Nanobody design against a DUF982 domain-containing protein

The target is a DUF982 domain-containing protein from Ensifer: MVESWNKCVIISLPELDGAQIVWTPNKATVLLGENWPAASGVAYFDAVDKCSDAMVGTYPWEQVRVAFIAAIAEAKVTRLR

The starting nanobody, numbered sequentially rather than by an antibody scheme: EVQLVESGGGLVQPGGSLRLSCAASGSIYDIDLVAWYRQAPGKGRELVAGINKEDTTVYADSVKGRFTISRDNAKNTLYLQMNSLRPEDTAVYYCAFFEFAPLFASFLFYWGQGTLVTVSS

In silico complex, binder last:
Amino acid sequence: MVESWNKCVIISLPELDGAQIVWTPNKATVLLGENWPAASGVAYFDAVDKCSDAMVGTYPWEQVRVAFIAAIAEAKVTRLR
Amino acid sequence: EVQLVESGGGLVQPGGSLRLSCAASGSIYDIDLVAWYRQAPGKGRELVAGINKEDTTVYADSVKGRFTISRDNAKNTLYLQMNSLRPEDTAVYYCAFFEFAPLFASFLFYWGQGTLVTVSS
């Protein structure tokens, strides 16, 4: 089982102090569910779907990272890395 | 326990219309996202349309202006009105309900069995 992505994603969210360093679909899921600035849009729904699949082992974790980055861009979340 | 049953699929000629329904039973009070997805043979599952908790709707670019998602809270039913159908809309269509469960730090998801839509002359 892969414990993390090969490269993290670092973002800044309006509701949270400090940069959020995201290494896993698990962390991405929490941010999407609890702290996302606009829970709408195709990329948001796609990221939620893929994170859910990855957490049950039916979707590749690196592809989830791609979907998460698309949701970041869609929501205009500040990406630091 | 939530059970989702889709209906309304079938064979239709290009340019035609269909209305898909998804009846939900059980307790759905805390559902965060409701959506229609589709999967064509040999392709991955893709979002068609969705509604979030604030009633904001979203549509895939390929269906904008042709499909309309709606929800009847009194009947616990989700709808997809599909107009101006094209052969590329041929797929199995699934309704999905997603609930974020903070205690488990995960989305709980519920899927229907799917209903086939075939658009062919």

All structures and binding effects here are computed predictions, not measurements.

The first round makes the replacement Phe98Asp in the binder's CDR3, where the phenylalanine rests against target Val48. Predicted binding is essentially unchanged, and the starting sequence remains the working design. The nanobody docks differently, with Asp98 forming a salt bridge to target Lys27, so the tie says little about how the original site tolerates a charge.

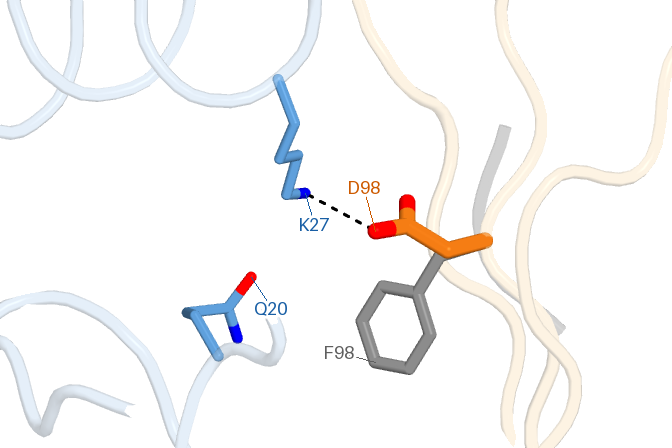
Phe98Asp near target Gln20 and Lys27, with the old binder overlaid, the old side chain gray, the new one orange and target residues blue. These views use one predicted model apiece and draw its polar contacts as dashes; only those that persist from model to model count as bonds in the text.

Round two tries Ala105Gly, at a CDR3 residue that only grazes target Thr29, Val30 and Met55. Predicted affinity is higher, and the replacement is kept. Gly105 makes little contact itself, but binder Phe100 now reaches target Val30. Glycine's small size and backbone freedom may let the loop settle against the helix.

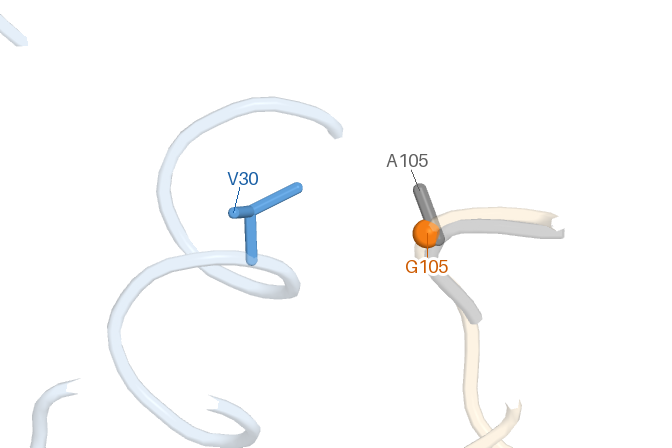
Ala105Gly with target Val30.

Next comes Phe98His, where the ring now lies against target Val48 and Asp49. The predicted effect is negative, so Phe98 stays. Histidine finds no lasting contact. Binder Phe109 takes up both target residues, but framework Tyr37 loses its hydrogen bond to the backbone of target Phe45, and binder Trp111 leaves target Asp49. In this pose, a more polar side chain probably suits the hydrophobic spot less well.

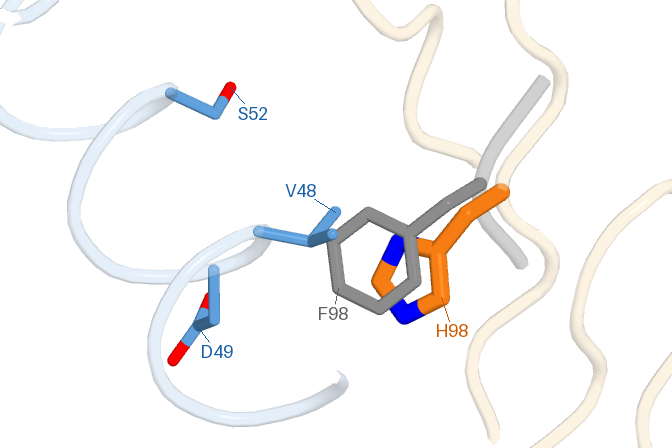
Phe98His with target Val48, Asp49 and Ser52.

Round four combines Ala35Ile in CDR1 with Asn52His and Val58Ile in CDR2. On the target, Ala35 touches Phe45, Asn52 hydrogen-bonds to the Ala39 backbone, and Val58 covers Gly41, Val42 and Phe45. The variant is inferior by the score and is dropped. Both isoleucines keep the old contacts, while His52 loses the hydrogen bond and binder Leu47 lets go of target Val42. The missing bond is a plausible cost, though no replacement is tested alone.

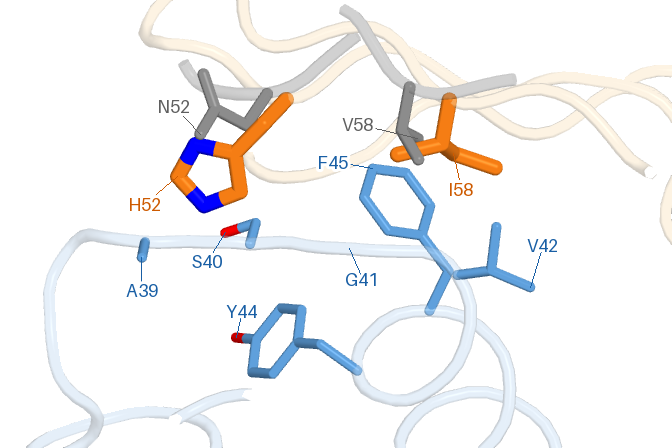
Val58Ile and Asn52His with target Ala39, Ser40, Gly41, Val42, Tyr44 and Phe45.

Round five brings Val58Ser, Phe100Tyr and Phe109His. Val58 has the contacts just described, Phe100 spans target Thr29, Val30, Gly33 and Glu34, and Phe109 meets target Ser52 and Val56. The result is more likely to bind, by the model, and becomes the working design. Ser58 gives up target Val42 but hydrogen-bonds to the target's Gly41 backbone. Tyr100 keeps the ring's contacts and adds a hydrogen bond to target Glu34, while His109 retains only target Ser52. The new hydroxyls may both help, but the credit belongs to the set.

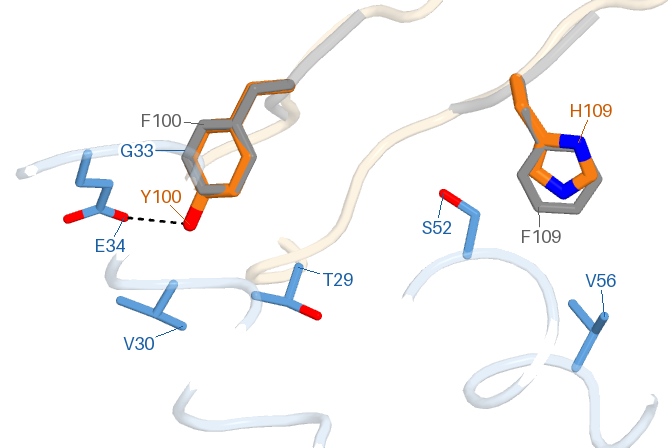
Phe100Tyr and Phe109His with target Thr29, Val30, Gly33, Glu34, Ser52 and Val56.

Gly50Ser, Ile51Val and Pro102Asn follow. The two CDR2 residues brush target Phe45, and Pro102 in CDR3 brushes target Glu34. Predicted binding is sharply reduced, and none is kept. The model cannot place the nanobody reliably, and such faint original contacts do not explain why. A change in loop shape is one possibility.

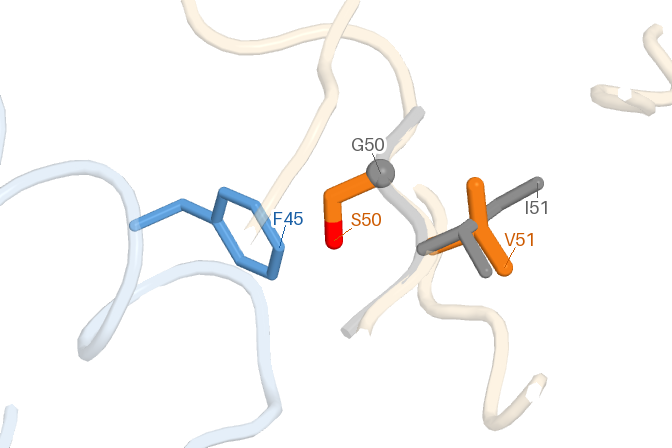
An overlay of Gly50Ser and Ile51Val with target Phe45.

Round seven tests Ala35Gly, Gly50Arg and Pro102Ala. Ala35 sits against target Phe45, while the other two lightly touch target Phe45 and Glu34, respectively. Predicted affinity is much lower, so the set is discarded. Again no trustworthy complex emerges. Both this round and the previous one add a side chain at binder position 50 and remove the proline, so crowding and lost loop rigidity cannot be told apart.

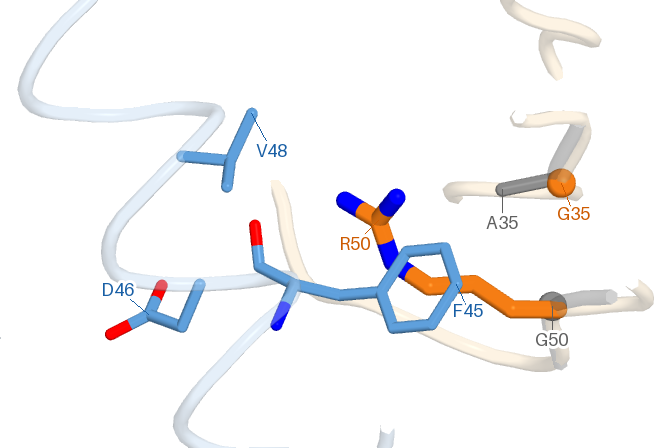
An overlay of Gly50Arg and Ala35Gly with target Phe45, Asp46 and Val48.

Round eight makes Phe98Tyr, Tyr100Lys and Ser106Glu, all in CDR3. On the target, Phe98 contacts Val48 and Asp49, Tyr100 covers the patch from Thr29 to Glu34, and Ser106 skims Thr29 and Met55. The predicted effect is strongly negative, and the working design stands. Tyr98 holds only target Val48, and Glu106 meets target Thr29 while binder Phe107 loses it. Lys100 touches only target Gly33, bonding to its backbone rather than pairing with nearby Glu34. Losing the broad ring probably contributes.

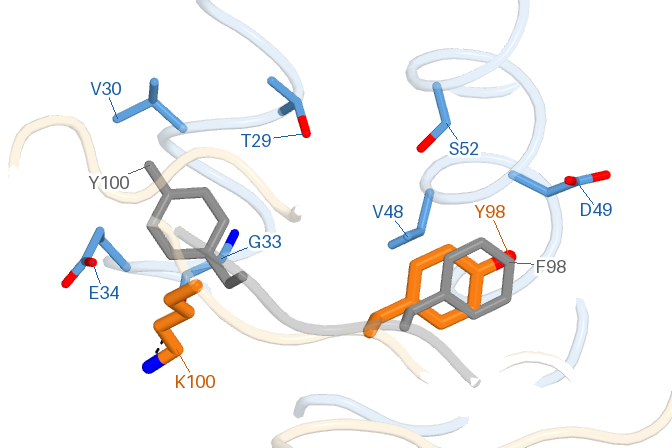
Tyr100Lys and Phe98Tyr with target Thr29, Val30, Gly33, Glu34, Val48, Asp49 and Ser52.

Then come Asp55Gly, Ser58Pro and His109Phe. Asp55 in CDR2 has no regular partner, Ser58 bonds to target Gly41 and touches target Phe45, and His109 rests on target Ser52. Predicted binding stays about level, and the set is not adopted. Gly55 remains free, Pro58 trades the hydrogen bond for contact with target Val42, and Phe109 adds target Val48 and Asp49. Binder Leu33, however, loses target Tyr44, Phe45 and Val48, so gains and losses may cancel.

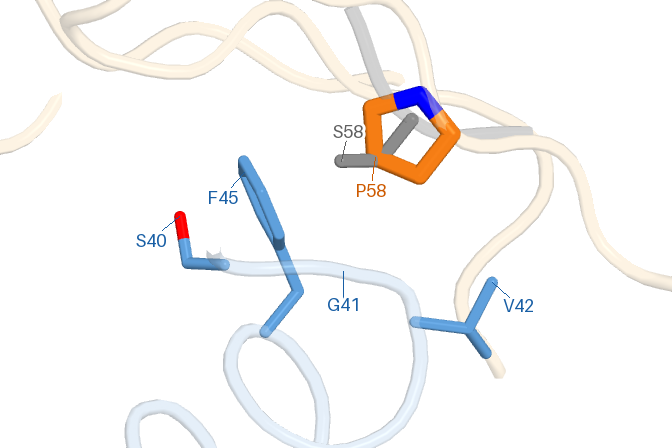
Ser58Pro with target Ser40, Gly41, Val42 and Phe45.

Round ten changes the same serine alone, Ser58Trp, beside target Gly41 and Phe45. This variant is far less likely to bind, by the model, and the serine stays. No dependable binding arrangement is found. Valine, serine and proline all fit here, as does isoleucine in its model, so the indole is probably too bulky this close to the target backbone.

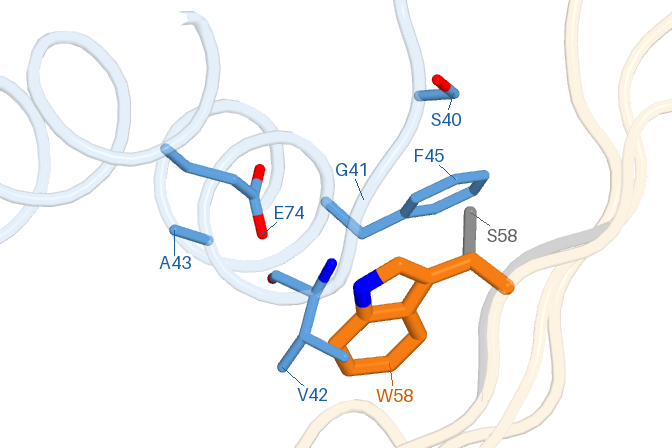
An overlay of Ser58Trp with target Ser40, Gly41, Val42, Ala43 and Phe45.

In round eleven, Ser58Pro joins Phe98Met and Phe107Trp. Ser58 and Phe98 have their earlier contacts, and Phe107 in CDR3 bridges target Thr29, Leu32, Gly33 and Val48. The variant is about equal by the score, leaving the working design as it is. Pro58 again picks up target Val42, Met98 shifts to target Phe45, and Trp107 keeps only target Gly33 and Val48. Target Asp49 loses a salt bridge with binder Arg45 but gains a hydrogen bond from binder Tyr37. These exchanges seem to balance out.

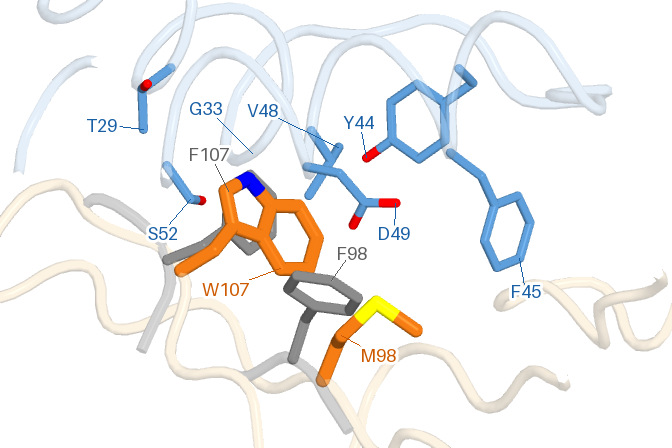
Phe107Trp and Phe98Met with target Thr29, Gly33, Tyr44, Phe45, Val48, Asp49 and Ser52.

Round twelve groups Ala35Gly, Tyr59Trp and Tyr100Thr. Ala35 contacts target Phe45, Tyr59 in CDR2 grazes target Val42, and Tyr100 lies along its helix patch, bonded to target Glu34. Predicted affinity is far lower, and nothing carries forward. Gly35 loses its contact, Trp59 stays marginal, and Thr100 reaches only target Gly33. Shrinking two contact residues likely leaves gaps.

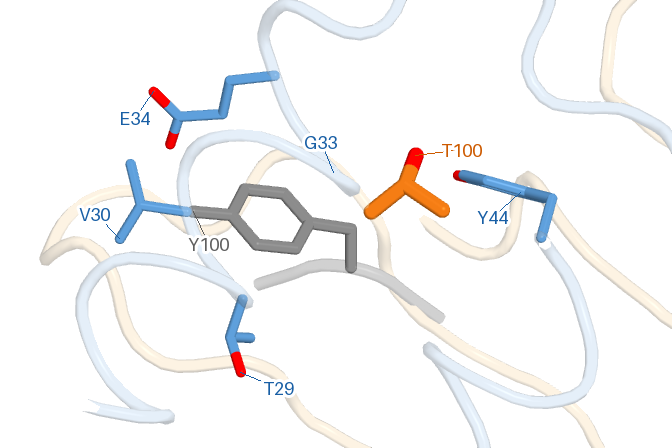
Tyr100Thr with target Thr29, Val30, Gly33, Glu34 and Tyr44.

Round thirteen pairs Asp30Gly and Val34Met in CDR1 with Phe98Met. Asp30 has no stable contact, Val34 just reaches target Phe45, and Phe98 leans on target Val48 and Asp49. Predicted binding is improved, and all three enter the working design. Gly30 and Met34 remain peripheral, while Met98 moves onto target Phe45, which suits a flexible hydrophobic chain. Binder Tyr37 switches its hydrogen bond to target Asp49, and His109 bonds there too, although the Arg45 salt bridge and Ser58's contact with target Phe45 disappear. This rearrangement may help, but Met98 also appeared in a neutral set and cannot take sole credit.

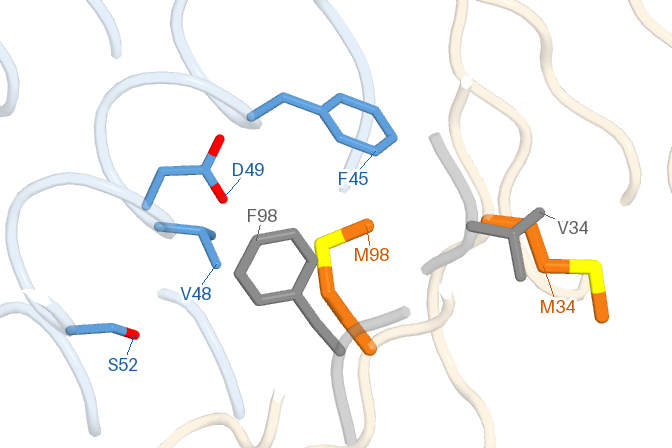
Phe98Met and Val34Met with target Phe45, Val48, Asp49 and Ser52.

Asn52Asp, Thr56Lys and Tyr100Asp come next. Asn52 bonds to the backbone of target Ala38 and Ala39, Thr56 in CDR2 touches target Ser40, and Tyr100 still bonds to target Glu34. The variant is markedly inferior by the score and is set aside. The nanobody moves to another pose, with Asp52 unengaged and the other two making only glancing contacts. Aspartate lacks asparagine's hydrogen-bond donor, and at position 100 it would face a like charge, so either could disfavor the earlier pose.

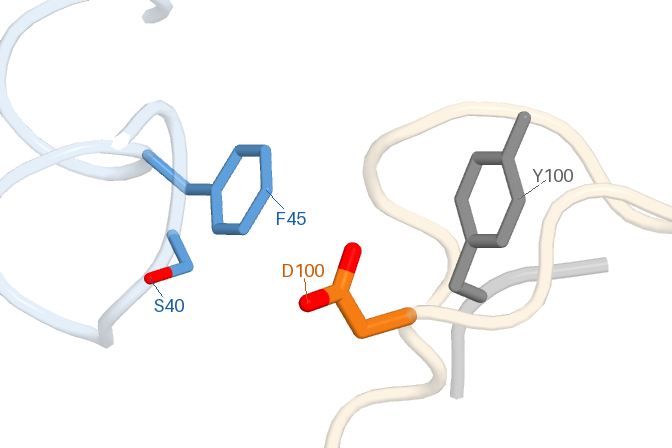
Tyr100Asp with target Ser40 and Phe45, with the old binder overlaid.

Round fifteen introduces Ala35Phe, Gly50Trp and Tyr100Trp. The first two old residues border target Phe45, and the tyrosine covers target Thr29, Val30, Gly33 and Glu34. The predicted effect is heavily negative, so none is retained. The model settles on no convincing pose. Large rings may overfill the space around target Phe45, which leaves Trp100's own effect unclear.

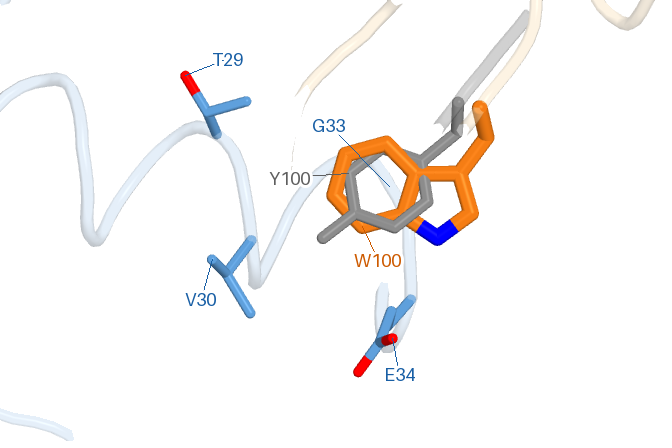
Tyr100Trp with target Thr29, Val30, Gly33 and Glu34.

Round sixteen tries Ala35Ser, Tyr100Leu and Phe107Gln. Ala35 touches target Phe45, and the two rings together cover target Thr29, Val30, Leu32, Gly33, Glu34 and Val48. Predicted binding is greatly reduced, and the working design holds. With no credible docked structure, the cause is uncertain, but removing both rings plausibly strips away much of CDR3's hydrophobic contact.

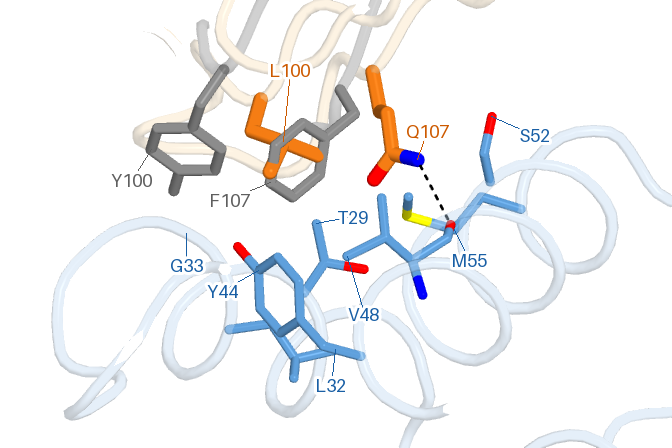
Phe107Gln and Tyr100Leu with target Thr29, Leu32, Gly33, Tyr44, Val48, Ser52 and Met55.

The best design overall comes from round thirteen and carries Asp30Gly, Val34Met, Val58Ser, Phe98Met, Phe100Tyr, Ala105Gly and Phe109His. Its predicted affinity is much higher than the start's, and its interface is modelled with confidence.

Its sequence is: EVQLVESGGGLVQPGGSLRLSCAASGSIYGIDLMAWYRQAPGKGRELVAGINKEDTTSYADSVKGRFTISRDNAKNTLYLQMNSLRPEDTAVYYCAFMEYAPLFGSFLHYWGQGTLVTVSS

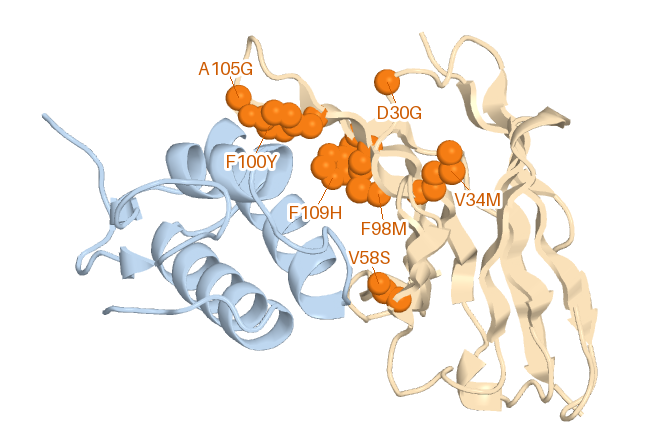
The whole final complex, with the target pale blue, the binder pale orange and side chains that differ from the start as orange spheres.

For this target, the predictions favor a hydrophobic cradle around its Phe45, built from binder Leu33, Ala35, Leu47 and Met98. They also favor aromatic rings at binder positions 100 and 107 across the target helix around Gly33, with tyrosine at 100 reaching target Glu34 and a glycine nearby at 105. Polar contacts complete the site: binder Asn52 and Ser58 bond to the backbone of the target's Ala38 to Gly41 loop, and binder Tyr37 and His109 bond to target Asp49.

The clearest things to avoid, by the model, are tryptophan at binder position 58 and histidine at 98. Changing binder Ala35, Gly50, Asn52, Tyr100 or Pro102 also looks risky, although that evidence comes entirely from combined replacements.